Biochemist: The target is a macro domain-containing protein from Vagococcus.

Target sequence: MIIEKQGNLLYQDCDIMIHQANCFAKMGAGIAAQLKARYPEVLVADRKFHIPIGSPKRLGEFSKCETRSSQVIYNLYGQYNYGRGKQTDYSAFMNSLKKIFRDINKSGLNNKKIGMPHLIGCGLAGGDWKIVKRIIEVEALKANLTIHIFSL

Starting minibinder: RRRRRDDDDDEDEEDDALLAALSAAEAAAGRNSPRYQRLLARNAGGKGSLLERLDRRLRRVARRR

Here is the predicted structure of the unmutated complex.
């Protein structure tokens, strides 16, 4: 299920945070830049992911890191390129999200607080929130997870 | 999965293909393009738009739980 709340994702005591990343390990703007600034481990995991930087094979996959405070941050590969324009690949977003939710359950983290930013994949990446939200709702229900969506 | 269930699994496969086509159309010509808008509103086989199909999938998943 989805729970929508006001607040900055980074300061909500989430055990797990999920954000959309491009395939080039560029965290230069938006929530990705804020995550990198607060938790540099997220960029390290993005750069060291076993599928090479720049490969479209990252689409539909994920990488993750564990912070020093034992939080887990997931890089969801739902877009190929970075920069302005229509970058979000809905099929890749859905496939990455399925894999992330499977990983959460497999890791025994299903009872932890999971946060995602409102408009994930929609702002700079240009996705349609109506479509993205429905994908999140379906996949969260299938995986029996509660997802907190945070709006600034 | 060795056997298909009923039409629900076929519909899910069709909807996933529609999502992929929508992503390709958006990348090629943007969300305001006629192709993107036709795919978003497409009522292939009388099954509704993409959003209606995703909503129906959500209800089906809720029933199976």
């Amino acid at each position: 299920m989805i729970i929508e709340k006001q607040g900055n994702l980074l300061y909500q005591d989430c055990d797990i945070m999920i954000h959309q990343a491009n395939c080039f390990a560029k965290m230069g703007a938006g929530i990705a830049a804020q995550l990198k600034a607060r938790y540099p481990e997220v960029l390290v995991a993005d750069r060291k992911f076993h599928i090479p930087i720049g490969s479209p094979k990252r689409l539909g996959e994920f990488s993750k890191c564990e912070t020093r405070s034992s939080q887990v941050i997931y890089n969801l590969y739902g877009q190929y390129n970075y920069g302005r324009g229509k970058q979000t690949d809905y099929s890749a977003f859905m496939n990455s999200l399925k894999k992330i939710f499977r990983d959460i359950n497999k890791s025994g983290l299903n009872n932890k607080k999971i946060g995602m930013p409102h408009l994930i994949g929609c702002g700079l990446a240009g996705g349609d929130w109506k479509i993205v939200k429905r994908i999140i709702e379906v996949e969260a229900l299938k995986a029996n997870l509660t997802i907190h969506i945070f709006s600034l | 999965r060795r056997r298909r269930r009923d039409d629900d699994d076929d519909e899910d496969e069709e909807d996933d293909a529609l999502l992929a086509a929508l992503s390709a159309a958006e990348a090629a010509a943007g969300r305001n393009s006629p192709r993107y808008q036709r795919l978003l509103a497409r009522n292939a086989g009388g099954k509704g738009s993409l959003l209606e199909r995703l909503d129906r999938r959500l209800r089906r998943v809720a029933r199976r739980r």

Structural biologist: All structures and outcomes here are computed, not measured, with each effect inferred by comparing predicted interfaces.

Biochemist: What does Glu26Leu do in the binder's first helix?

Structural biologist: The modelled interface improves greatly, making this variant the baseline. Glu26 lay against target Lys86 and hydrogen-bonded to Tyr90, whereas leucine packs against target Gln87, Tyr90 and Gly126. Shedding a charge that is costly to bury may help.

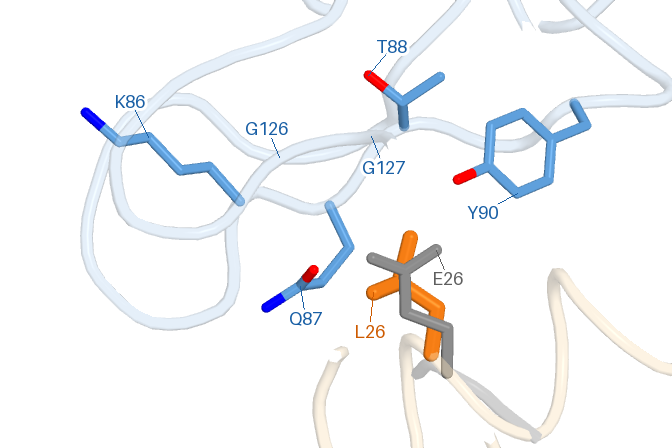
Glu26Leu near target Gln87, Tyr90 and Gly126, with the old side chain gray, the new one orange and target residues blue. Dashes in these pictures mark polar contacts in a single prediction; a bond that most other predictions lack is treated as absent in the text.

Biochemist: And Arg1Ser + Asn32Lys + Arg65Gln, all outside the helices?

Structural biologist: The combination is predicted to be severely damaging, with no reliable binding pose. None of the three positions touches the target steadily in the baseline, so contacts offer no explanation.

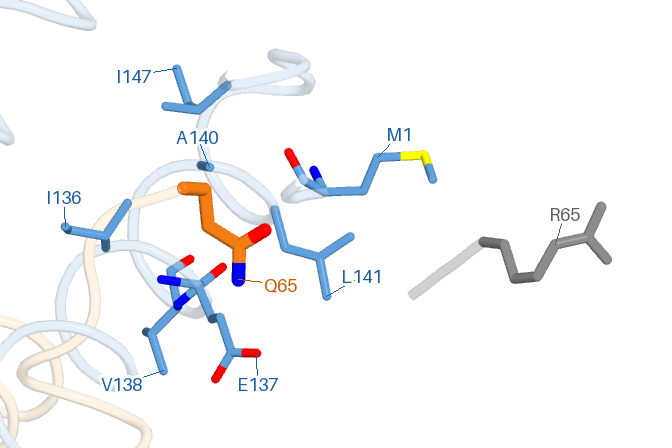
Arg65Gln overlaid on the baseline pose, near target Glu137 and Leu141.

Biochemist: What about Arg57Tyr in the third helix?

Structural biologist: The modelled interface deteriorates sharply, and the binder's placement becomes uncertain. Arg57 rests on target Val138, close to the positive Lys98 and Lys142. Tyrosine would remove that repulsion, but perhaps cannot reproduce arginine's fit.

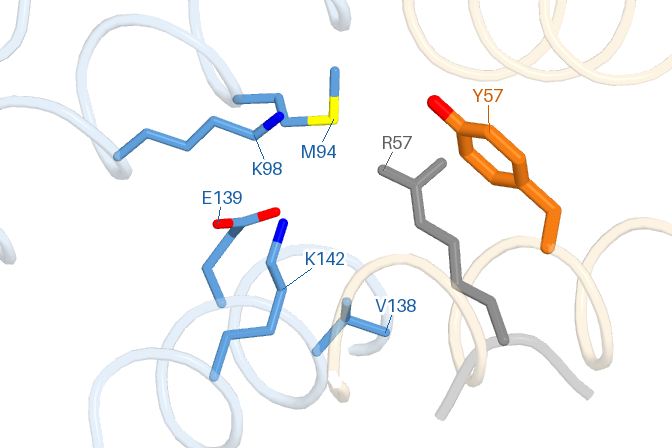
Arg57Tyr overlaid on the baseline pose, near target Lys98, Val138 and Lys142.

Biochemist: How does Arg59Glu fare in the same helix?

Structural biologist: It is predicted to be advantageous and joins the baseline. Neither side chain contacts the target consistently, though binder Leu51 gains packing against target Arg134. The charge reversal may act indirectly on this arginine-rich helix.

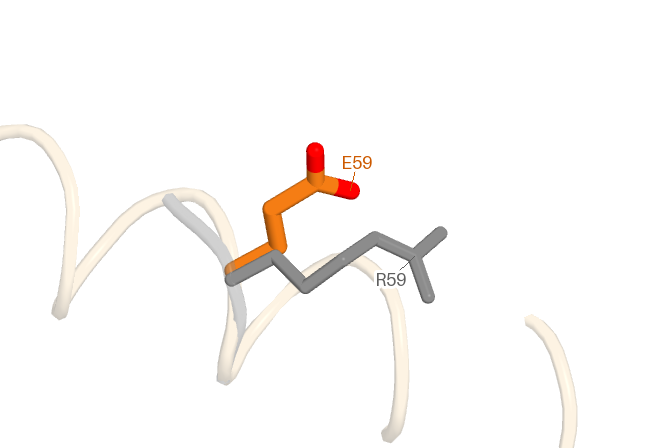
Arg59Glu, with no target residue close enough to draw.

Biochemist: What happens with Arg38Pro in the second helix?

Structural biologist: It is predicted to be tolerated, and the baseline stays. Proline often disrupts helices, but neither residue engages the target here. Binder Leu22 loses target Tyr90 and Ile131, while binder Ser23 trades packing against target Asp89 for a hydrogen bond.

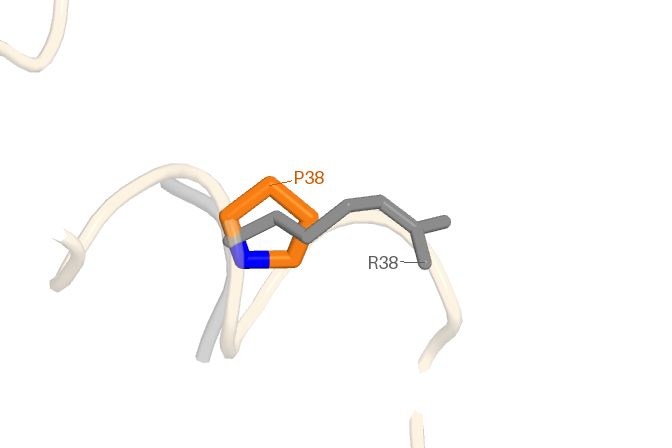
Arg38Pro with the old binder overlaid on the new pose and no target residue close enough to draw.

Biochemist: And Leu22Met in the first helix?

Structural biologist: The modelled interface is essentially unchanged, so leucine stays. Leu22 touches target Tyr90 and Ile131, while methionine reaches only Tyr90. Another flexible hydrophobic side chain apparently suffices.

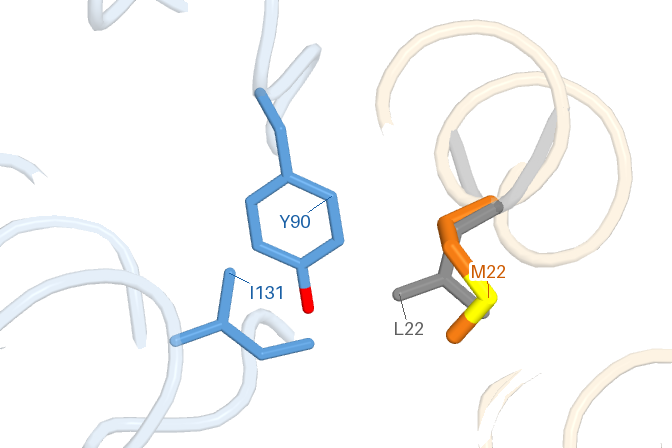
Leu22Met beside target Tyr90 and Ile131.

Biochemist: What does Leu26Gln do?

Structural biologist: This too is predicted to be tolerated, without displacing the baseline. Leucine's packing against target Gln87, Thr88, Tyr90 and Gly126 gives way to backbone hydrogen bonds with Gln87 and Thr88 and contact with Asp89. Since both neutral residues work, the earlier gain may owe more to removing glutamate's charge than to adding hydrophobicity.

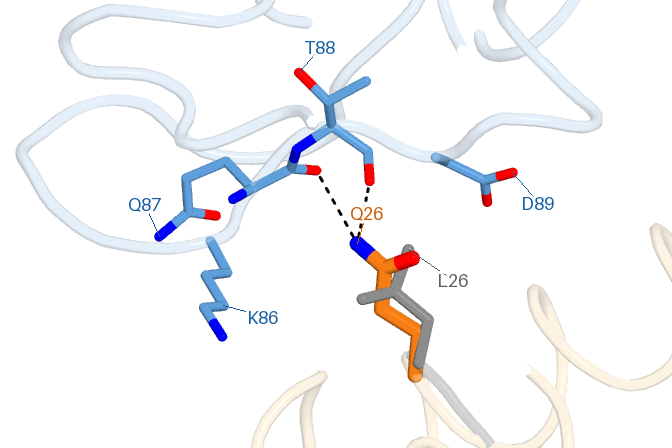
Leu26Gln near target Gln87, Thr88 and Asp89, with the old binder overlaid on the new pose.

Biochemist: How about Leu22Phe + Arg31Asp + Arg57Lys?

Structural biologist: The modelled interface deteriorates badly, and the pose shifts. Binder Arg31, in a loop, hydrogen-bonded to the backbone of target Gly126 and Gly127; aspartate instead engages target Tyr80, Asn81 and Lys86, the last through a salt bridge. Binder Phe22 leaves target Tyr90 and Ile131 for Asp89, while binder Lys57 still touches target Val138. Losing the loop's anchor could matter, but the effects cannot be separated.

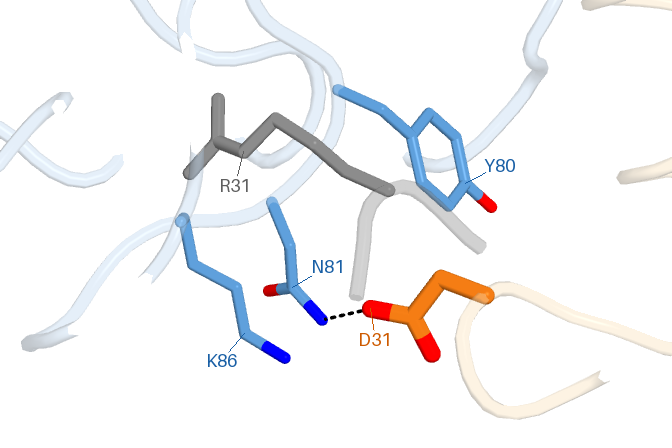
Arg31Asp near target Tyr80, Asn81 and Lys86, with the old binder overlaid on the new pose.

Biochemist: What about Leu58Gln in the third helix?

Structural biologist: It is predicted to be very damaging. Leucine covers target Glu137, Val138 and Leu141. Glutamine loses Val138, and binder Leu22 and Leu50 slip off target Ile131. A neutral amide probably gives up hydrophobic packing with nothing strong in return.

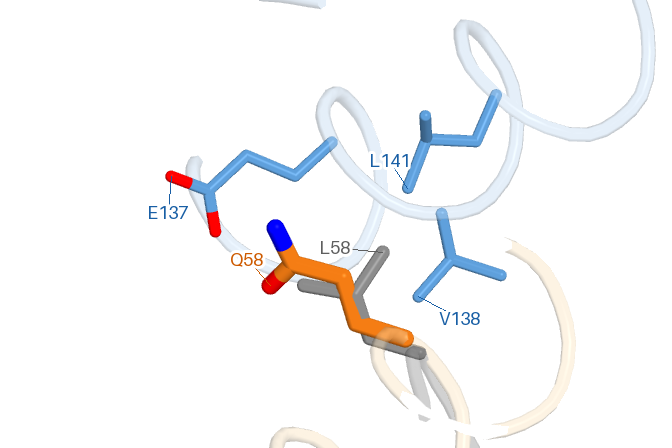
Leu58Gln beside target Glu137, Val138 and Leu141.

Biochemist: And Leu19Val + Leu54Gln + Arg57Ala + Val61Asp?

Structural biologist: The modelled interface deteriorates drastically, leaving no trustworthy pose. In the baseline, binder Leu19 meets target Tyr90, Leu54 meets target Arg134, Arg57 meets target Val138, and Val61 meets target Leu141 and Lys142. Making all four smaller or more polar plausibly strips away too much packing.

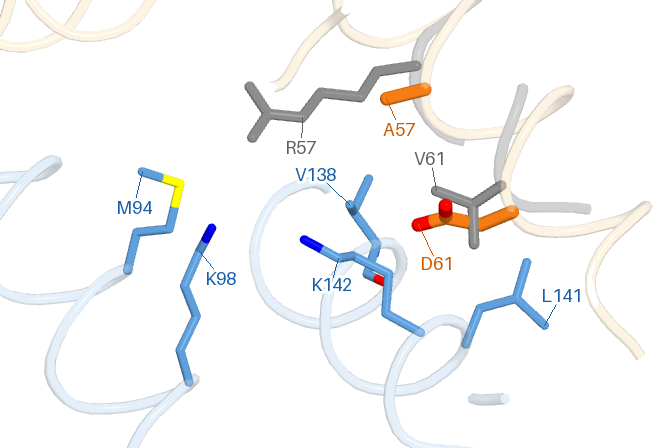
Val61Asp and Arg57Ala overlaid on the baseline pose, near target Val138, Leu141 and Lys142.

Biochemist: What comes of Asp6Glu + Ala29Gly + Ala41Asn + Arg65Gln?

Structural biologist: The modelled interface improves, and all four enter the baseline. The first three positions make no steady target contact. Binder Arg65 by now hydrogen-bonds to the backbone of target Leu141 and touches Asn144; glutamine keeps only packing against Leu141. Binder Ala20 gains a backbone hydrogen bond to target Ser91, while binder Leu51 loses target Arg134. No single substitution can take the credit.

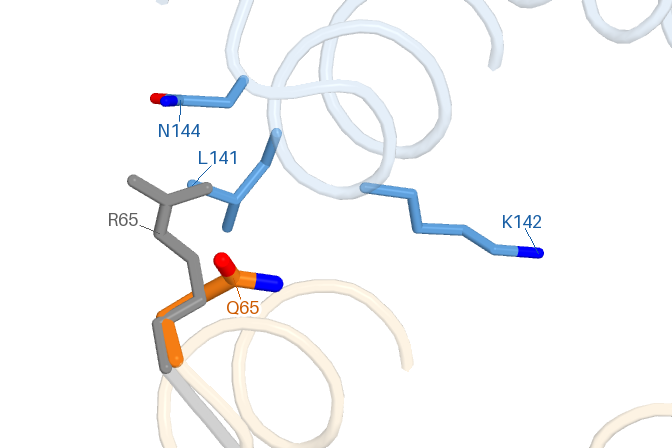
Arg65Gln near target Leu141, Lys142 and Asn144.

Biochemist: And Asp10Ala + Asn41Arg + Leu58Lys + Gln65Arg?

Structural biologist: The set is predicted to be tolerated, but is not kept. Binder Lys58 exchanges leucine's packing for a salt bridge with target Glu137, compensation that glutamine could not offer. Binder Arg65 hydrogen-bonds to target Leu141 and Asn144, which could also offset a loss. Binder positions 10 and 41 still lack steady contacts.

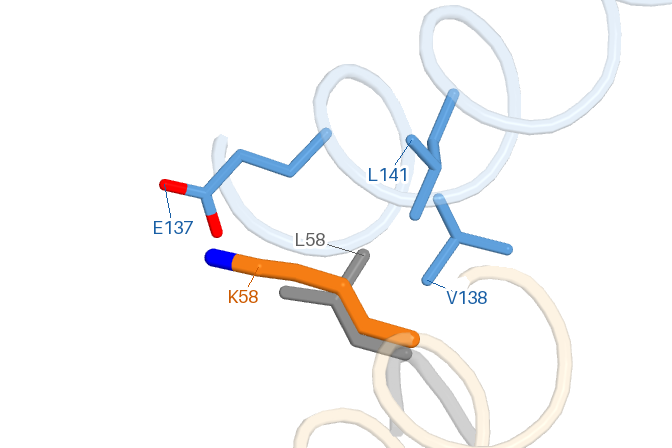
Leu58Lys beside target Glu137, Val138 and Leu141.

Biochemist: What does Leu40Tyr do in the second helix?

Structural biologist: The modelled interface holds about level, so the baseline stands. Both residues lean on target Ile131, suggesting there is room for a ring, and binder Leu51 regains target Arg134.

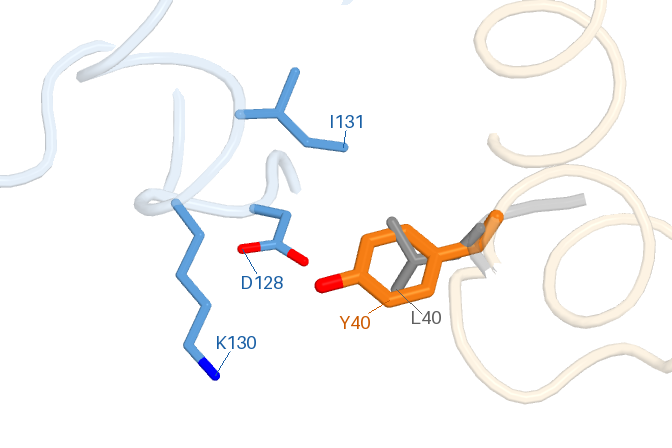
Leu40Tyr near target Asp128, Lys130 and Ile131.

Biochemist: What about Arg1Ser + Leu40Tyr + Leu50Ile?

Structural biologist: Together they are predicted to be advantageous, giving a new baseline. Binder Leu50, in the third helix, only grazed target Ile131; isoleucine packs against it alongside binder Tyr40. Position 1 has no steady contact either way. Tyrosine alone made little difference, so fuller coverage of Ile131 is a plausible explanation, though Leu50Ile is not isolated.

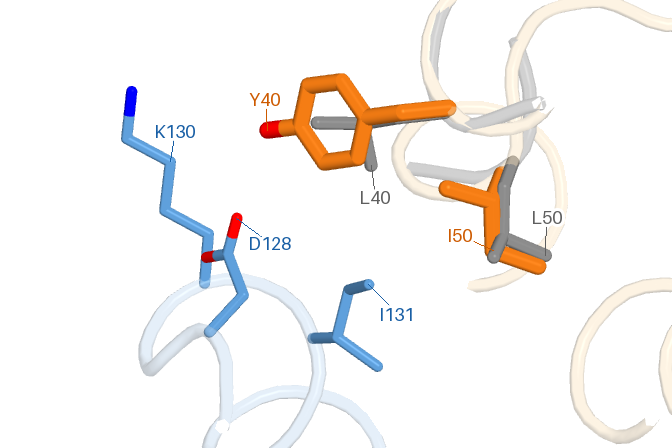
Leu40Tyr and Leu50Ile near target Asp128, Lys130 and Ile131.

Biochemist: How does Leu19Ala + Ala20Met + Tyr36Leu + Leu54Phe fare?

Structural biologist: The modelled interface deteriorates steeply, with no dependable placement. Binder Leu19 was packed against target Tyr90, Met94 and Ile135, and binder Tyr36 both touched and hydrogen-bonded to target Tyr90. The replacements probably weaken that cluster, while bulk at binder positions 20 and 54 may crowd target Ser91 and Arg134, respectively.

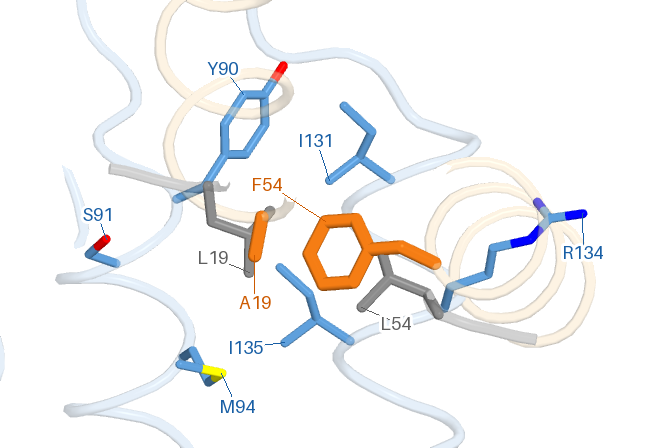
Leu19Ala and Leu54Phe overlaid on the baseline pose, near target Tyr90, Met94, Arg134 and Ile135.

Biochemist: And Ala20Glu + Leu22Trp + Ser23Glu + Leu26Met, all in the first helix?

Structural biologist: They are predicted to be highly damaging, and no convincing pose emerges. In the baseline these positions meet target Ser91, Tyr90, Asp89 and Gly126, respectively, with binder Ser23 also hydrogen-bonding to the backbone of target Tyr90. Larger side chains may not fit, and glutamate at 23 could repel target Asp89.

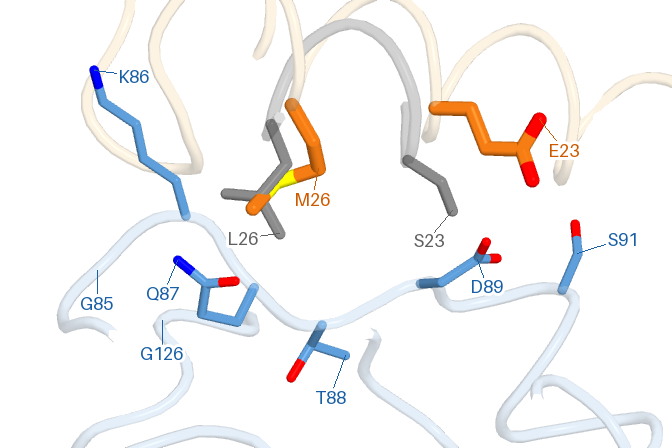
Ser23Glu and Leu26Met overlaid on the baseline pose, near target Asp89, Ser91 and Gly126.

Biochemist: What does Arg57Lys do on its own?

Structural biologist: Although the charge is conserved, the modelled interface deteriorates greatly. Lysine lacks arginine's steady contact with target Val138, and binder Leu19, Leu26 and Ile50 lose target Met94, Gly126 and Ile131, respectively. Taken with the tyrosine result, this suggests that arginine's particular shape matters.

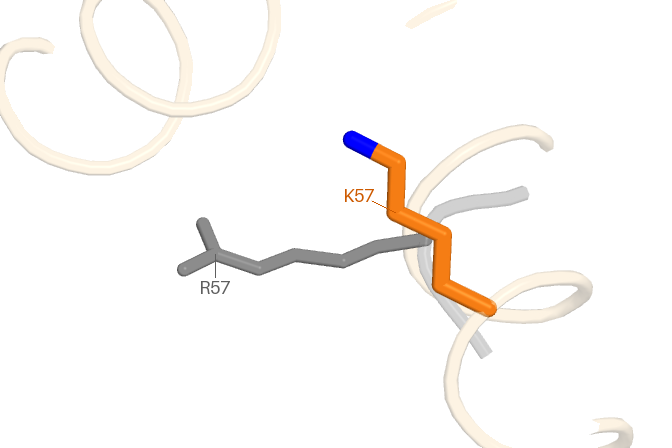
Arg57Lys with the old binder overlaid on the new pose and no target residue close enough to draw.

Biochemist: And Asp16Asn in the first helix?

Structural biologist: It is predicted to be strongly damaging. Both residues merely brush target Ser91 and Met94, and binder Gln65 even gains a hydrogen bond to the backbone of target Leu141. The contacts do not account for this loss.

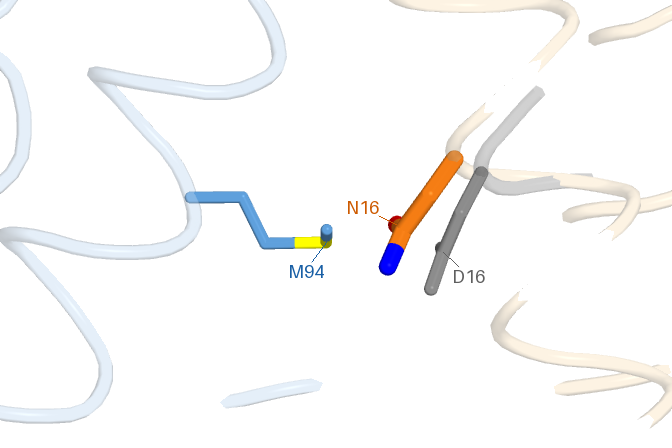
Asp16Asn beside target Met94.

Biochemist: Which design comes out best overall?

Structural biologist: The one carrying Arg1Ser + Asp6Glu + Glu26Leu + Ala29Gly + Leu40Tyr + Ala41Asn + Leu50Ile + Arg59Glu + Arg65Gln. Its interface is confidently predicted and greatly improved over the starting model.

Final sequence: SRRRREDDDDEDEEDDALLAALSAALAAGGRNSPRYQRLYNRNAGGKGSILERLDRRLERVARRQ

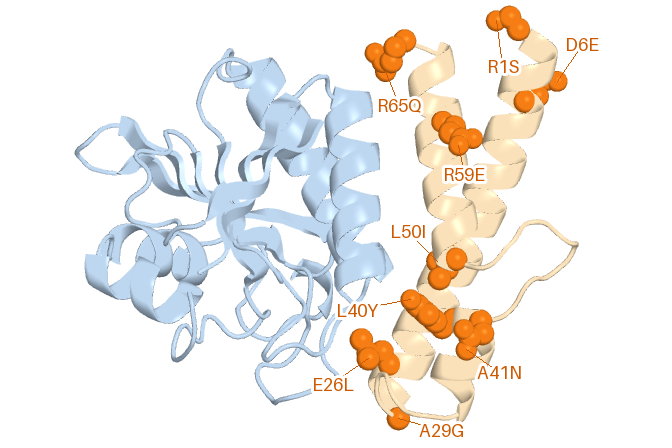
The whole final complex, with the target pale blue, the binder pale orange and side chains that differ from the start as orange spheres.

Biochemist: So what does this target want from a binder?

Structural biologist: The predictions favor hydrophobic coverage of two neighboring target helices. Binder Leu19, Leu22 and Tyr36 surround target Tyr90, while binder Tyr40, Ile50 and Leu51 cover target Ile131. Binder Leu54, Leu58 and Val61 continue along target Arg134, Val138 and Leu141.

Polar anchors complete the modelled interface: binder Ser23 and Arg31 hydrogen-bond to the target backbone at Tyr90 and Gly127, and binder Asp55 forms a salt bridge with target Arg134. Binder position 26 does best uncharged, as leucine or glutamine, and position 57 favors arginine despite the nearby target lysines.

The predictions argue against Glu26, Gln58, Asn16 and either tyrosine or lysine at 57 in the binder. On weaker evidence from combined substitutions, they also discourage crowding the first helix's contact face, reversing the charge at 31, or making several packing residues smaller or more polar at once.